User: The target is the NIF system FeS cluster assembly NifU N-terminal domain-containing protein, from bacteria.

Target sequence: MSEEQVKTEEQIKQEMIDLLMEKITGGLSEKVIDYGNDPRNYGTLEKPDGYAKIKGPCGDTIEMFLKIRNDKIVDISYTTDGCITSHAAGSAATVMAKGQPVRECIKINQSSILEHLGGMPKDSEHCALLAAKTFHKALRDYAIGKKK

Starting minibinder sequence: GLTEDDYEDLKFYVKIFLETLAFDDEDIDWDNYDYNYISVELDPDENVVTMFDGGAEFEFDGDDEDYTFDDAFFDFLDFYEENKDELLEILRQQ

Backbone model:
């Protein structure tokens, strides 16, 4: 009897656990689940220096609120009416941006948000783009307001 | 005159304006948009911002000692509004 062709009870149990976890998580990474269930910087800020609200083609909406001092993001928050992946993407963007010089935030895009989160299913990658778009539009709002 | 930081800030804001122009357009499939297609370079010796690897150019008066970042940003806003349709057409060609 070849041991290579016989699954042990431990292998069968592990395979069943893996299938259940994939169904429970929907194929989401640990980071997506963490950020989506325990989102950092969720909420609003009073009198933001930059603000944007965008409804994506999927129907999800993300808001971004920026506080900026000396061209550095000193505080940032987001809201969303979307699912776990929209929360994860919005929250991740805020974590990546908080404390950074505004100029360094050009690096926060769909690709870098996905990398930060360990990836997303293809059908959910648009959530990272929506977060990046909303964040960059809030930066444009800050730039316009800086001229006033 | 403009400092090195002013040049980097101008590049940054130009890129932000181009990106958000694309994101507002109903005909662009922004879910599949290549973020790196929107390239912005600045030549301080010639006082030119080059967009899309030469697809569009914005020239500013950087040789004037009294010319500030605010002047450059306002001049860019004028260029942007005047050329918005052309810029959007380029963005759609990704």

Model: All structures and changes in binding described here are predictions, not measurements.

User: What does the binder substitution E8L do in the first trial?

Model: Predicted affinity rises sharply, and E8L enters the running best. Glu8, in the binder's first helix, only grazes the target's Arg103, whereas leucine packs against it, plausibly covering the nonpolar stretch of the arginine side chain.

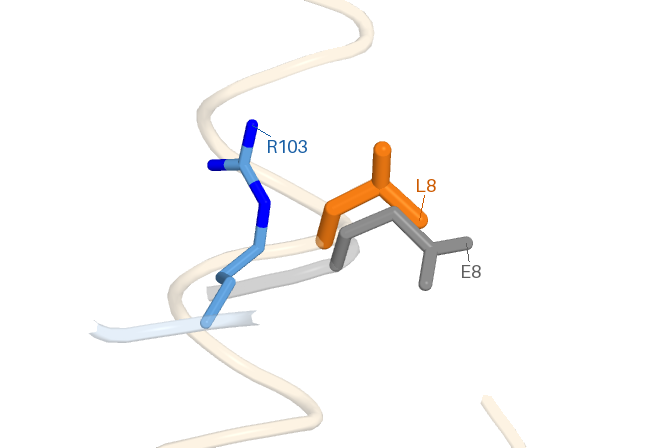
E8L beside target Arg103, with the old side chain gray, the new one orange and the target blue. Throughout, dashed lines are the polar contacts of just the one model drawn; the text goes by what most predictions agree on, which may be fewer bonds.

User: What about F23E, in the same helix?

Model: Predicted affinity falls steeply, so Phe23 stays. Its ring lies against the target's Lys133 and Lys137. Glutamate might seem a natural partner for lysines, but the variant cannot be placed reliably, suggesting that the ring's packing matters here.

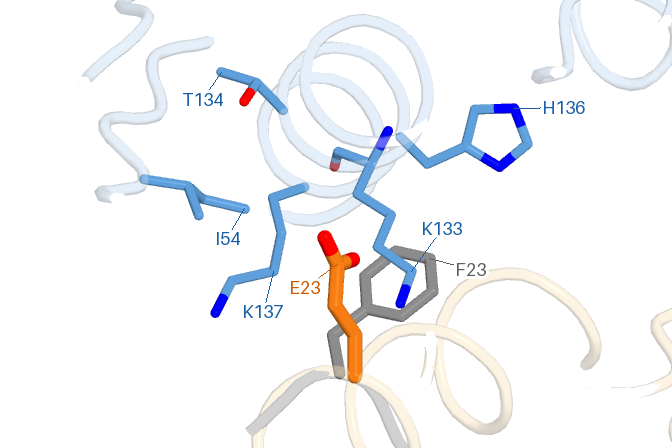
F23E overlaid on the earlier pose, near target Lys133, His136 and Lys137.

User: And F12W/Y13K?

Model: The pair brings a large fall in predicted affinity and is dropped. The binder's Phe12 rests on target Val102, Arg103 and Ile106, and its Tyr13 on target Ala143 and Lys146. No dependable complex emerges for the variant. Tryptophan may crowd its site, or the new lysine may repel Lys146.

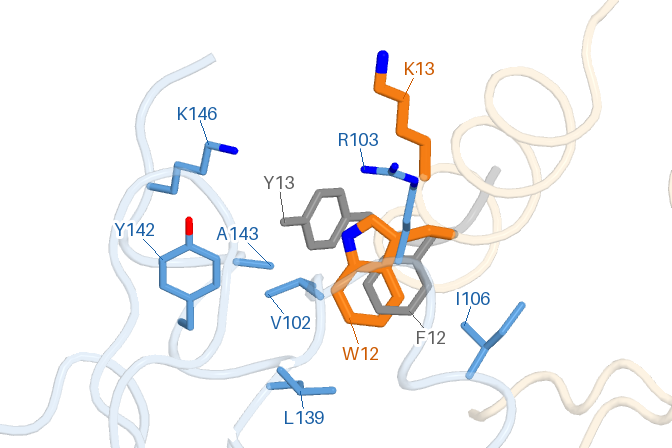
F12W/Y13K with target Val102, Arg103, Ile106, Ala143 and Lys146.

User: How does E19R fare?

Model: Predicted affinity falls, leaving the running best unchanged. The binder's Glu19 hydrogen-bonds to target His136. Arginine instead packs against target His136 and Ile106 and bonds to the Ile106 backbone, while binder Phe73 gains contact with target Lys147. These added contacts do not explain the fall, though positive charge may be unwelcome on so basic a surface.

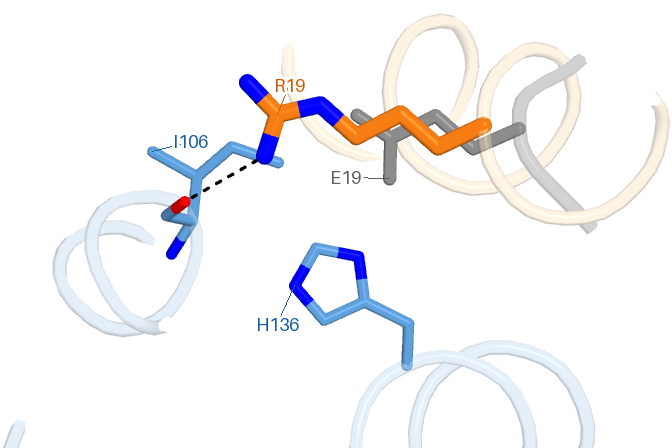
E19R with target Ile106 and His136.

User: What happens with F12W/F69M?

Model: Predicted affinity falls a long way, and neither substitution is kept. Binder Trp12 retains phenylalanine's partners, reaches target Leu139 and hydrogen-bonds to the backbone of target Val102. Binder Tyr13 and the Phe23 backbone also gain hydrogen bonds, to target Lys146 and Lys133 respectively. Position 69, in the binder's second helix, has no lasting target contact before or after. The contacts leave the loss unexplained, and either substitution could be responsible.

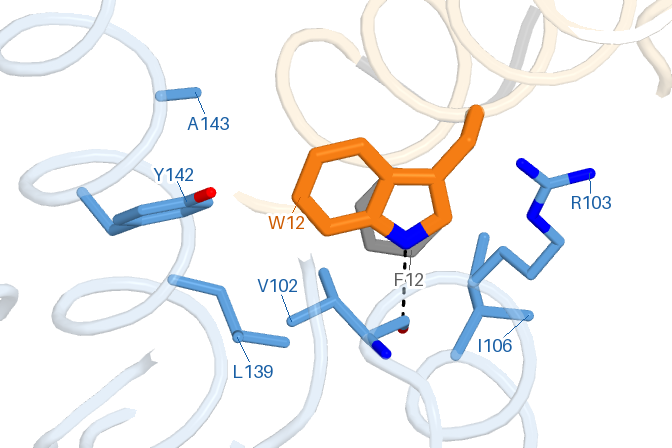
F12W among target Val102, Arg103, Ile106 and Leu139.

User: What does L8W/F23Y give?

Model: A steep fall in predicted affinity, so the binder keeps Leu8 against target Arg103 and Phe23 against target Lys133 and Lys137. Both replacements are larger and might fit poorly, but the variant's placement is too uncertain to tell.

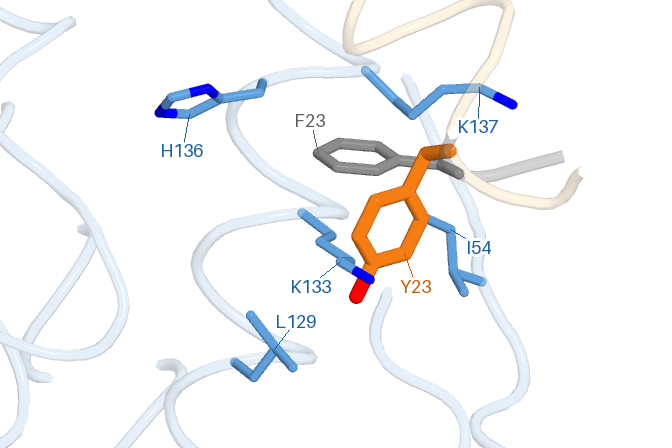
F23Y superimposed on the earlier pose, near target Lys133, His136 and Lys137.

User: How about D9N/D24Q?

Model: Predicted affinity falls sharply, and both aspartates stay. Binder Asp9 forms a salt bridge with target Arg103, despite lying near target Asp71, and binder Asp24 forms one with target Lys137. The variant has no trustworthy pose. Neutral amides would give up those charge pairings, a likely cost that this trial cannot divide between the two positions.

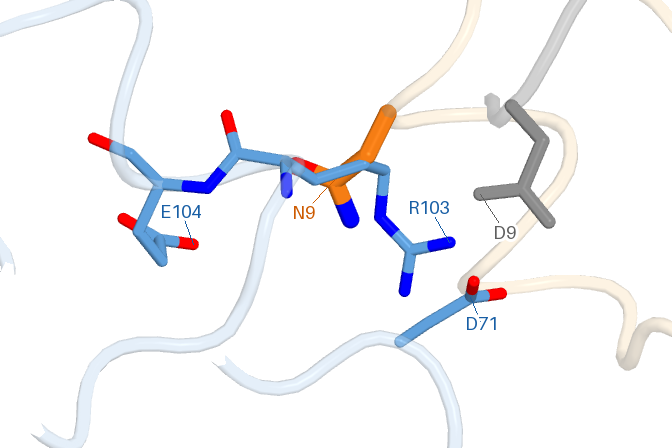
D9N overlaid on the earlier pose, with target Asp71, Arg103 and Glu104.

User: And I16L/F74D?

Model: Predicted affinity rises, and both substitutions join the running best. Binder Leu16 keeps isoleucine's packing against target His136, Leu139 and Arg140, though not Ile106. In the binder's second helix, Asp74 touches target Lys147 as phenylalanine did and adds a salt bridge to it. Binder Phe73 also reaches Lys147, while binder Lys84 comes near the like-charged target Arg140. The salt bridge is a plausible contributor, but neither substitution is tested alone.

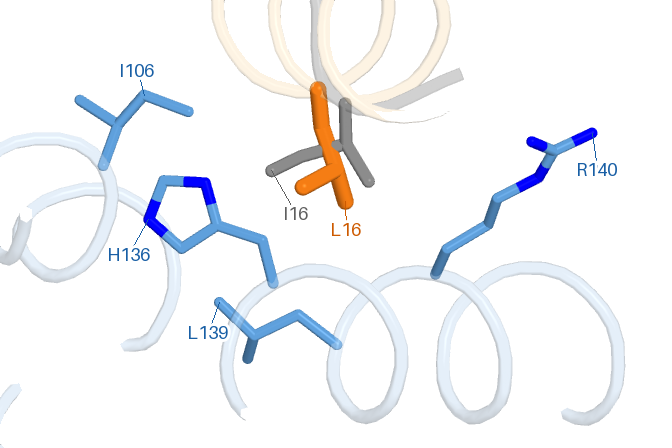
I16L with target Ile106, His136, Leu139 and Arg140.

User: What does F23E do on this background?

Model: Predicted affinity again falls heavily, so Phe23 remains. The ring now lies against target Lys133, His136 and Lys137, whereas glutamate retains only Lys133. Binder Phe17 also loses target Ala143. The reduced packing probably outweighs any relief from binder Lys84 moving away from target Arg140.

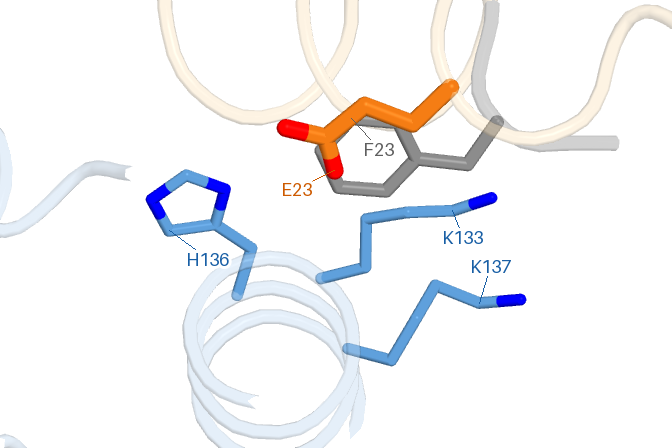
F23E beside target Lys133, His136 and Lys137.

User: And F23N?

Model: It too produces a large fall in predicted affinity and is set aside. With a small, neutral amide replacing the ring, the binder has no reliable position on the target. This suggests that negative charge alone does not account for the F23E results.

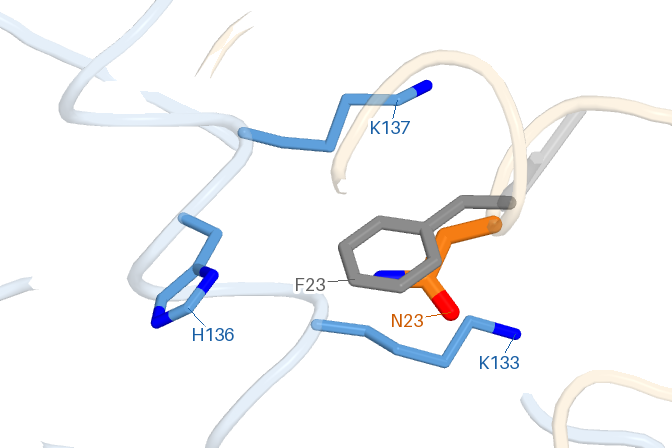
F23N laid onto the earlier pose, with target Lys133, His136 and Lys137.

User: How does L16V compare?

Model: Predicted affinity falls, and the running best keeps Leu16. The shorter valine still meets target Leu139 and Arg140 but no longer His136, and binder Tyr80 loses a hydrogen bond to target Arg140. Reach seems to matter, since both leucine and isoleucine extend to His136.

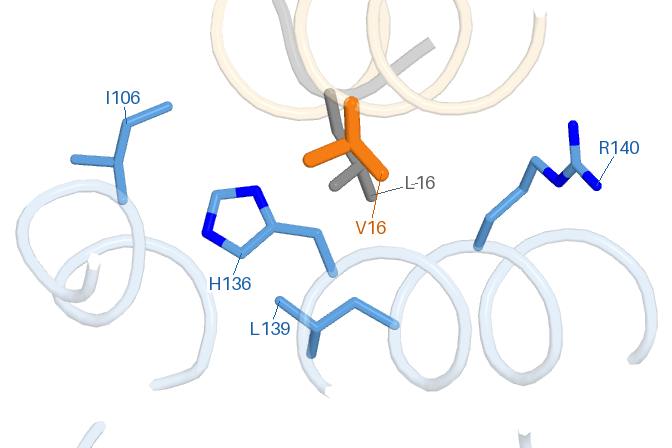
L16V with target Ile106, His136, Leu139 and Arg140.

User: What about D74E?

Model: Predicted affinity holds about level, so Asp74 stays. The longer glutamate only brushes target Lys147, losing aspartate's salt bridge at little apparent cost. That cautions against crediting this bridge for the gain from I16L/F74D.

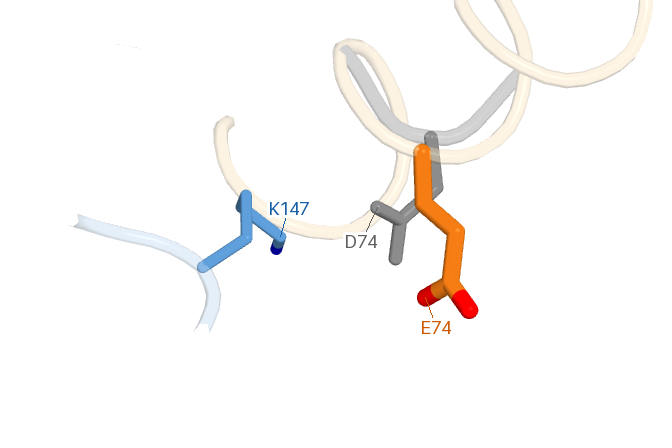
D74E beside target Lys147.

User: What comes of F17E?

Model: Predicted affinity falls far, and the substitution is discarded. Phe17, in the binder's first helix, covers target Arg140, Ala143 and Ile144, while the variant yields no convincing complex. Glutamate could in principle pair with the arginine, but probably suits the nonpolar alanine and isoleucine poorly.

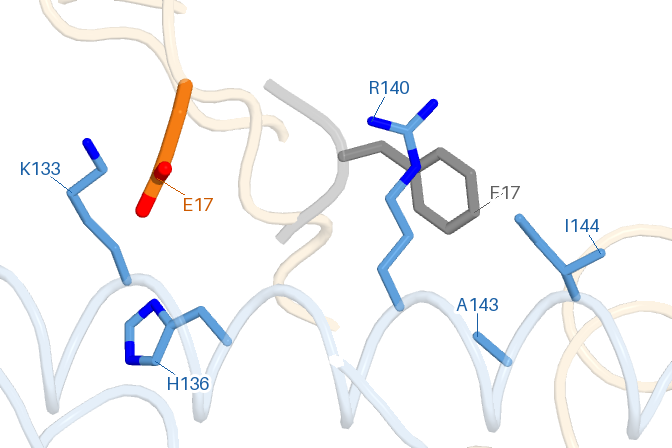
F17E superimposed on the earlier pose, near target Arg140, Ala143 and Ile144.

User: And E19I/F23E?

Model: Predicted affinity rises, making this the running best. Binder Ile19 trades glutamate's hydrogen bond to target His136 for packing against target Ile106 and His136. Binder Glu23 lacks the ring's contact with target Lys137, but packs against Lys133 and His136, hydrogen-bonds to His136 and makes a backbone hydrogen bond to Lys133. Elsewhere, binder Phe17 and Trp30 lose target Ala143 and Lys133 respectively, and binder Lys84 moves away from target Arg140.

F23E alone is strongly disfavored on the same background, so adding E19I reverses the outcome. Perhaps removing Glu19 frees His136 for Glu23 and avoids repulsion between acids one helical turn apart. Without E19I alone, it is unclear whether Glu23 helps or is merely tolerated.

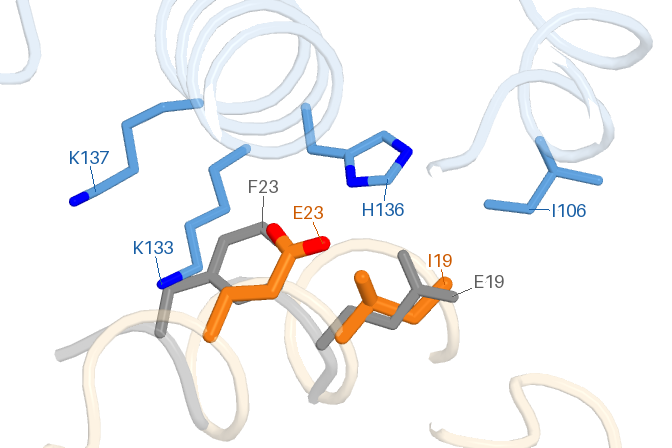
E19I/F23E with target Ile106, Lys133, His136 and Lys137.

User: What does the reversal L8E do?

Model: Predicted affinity is essentially unchanged, and Leu8 is retained. Here glutamate packs against target Arg103 just as leucine does, which may be why leucine's earlier advantage does not reappear.

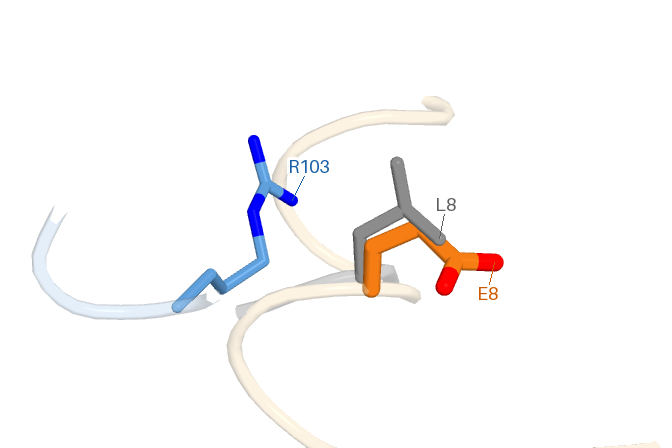
L8E beside target Arg103.

User: Which design is best overall?

Model: The one carrying E8L/I16L/E19I/F23E/F74D, whose predicted affinity is far above that of the start and whose interface is modelled with confidence.

Its sequence: GLTEDDYLDLKFYVKLFLITLAEDDEDIDWDNYDYNYISVELDPDENVVTMFDGGAEFEFDGDDEDYTFDDAFDDFLDFYEENKDELLEILRQQ

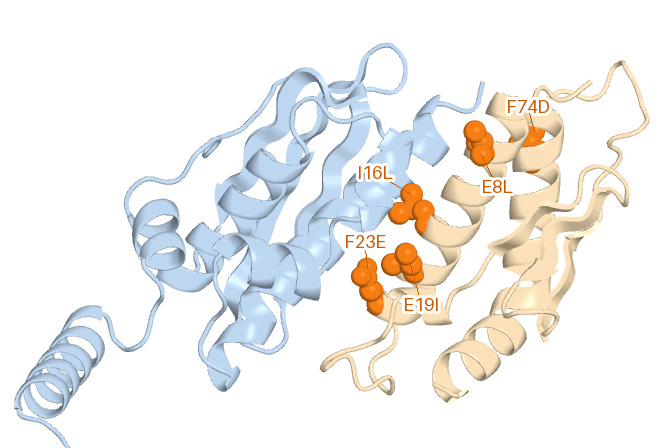
The whole final complex, with the target pale blue, the binder pale orange and side chains that differ from the start as orange spheres.

User: What does this target want from a binder?

Model: The predictions favor a helix that lays nonpolar side chains along the target's helices. Binder Phe12 covers target Val102, Arg103 and Ile106; binder Leu16 reaches target His136, Leu139 and Arg140; and binder Phe17 meets target Arg140 and Ile144. Near target His136, the favored binder combination is Ile19 with Glu23, while designs with Glu19 do best with Phe23.

Around this core, the predictions favor acids facing basic residues: binder Asp5 and Asp9 pair with target Arg103, and binder Asp24 with target Lys137. Binder Thr20 and Tyr80 add hydrogen bonds to target Arg140. Binder position 74 accepts either acid, and the benefit of Leu8 depends on the background.

In the binder, the predictions argue against shortening position 16 to valine, putting glutamate at 17 or arginine at 19, and making position 23 polar while Glu19 remains. Tryptophan at 8 or 12, lysine at 13 and neutralizing Asp9 and Asp24 also look risky, though that evidence comes only from paired substitutions.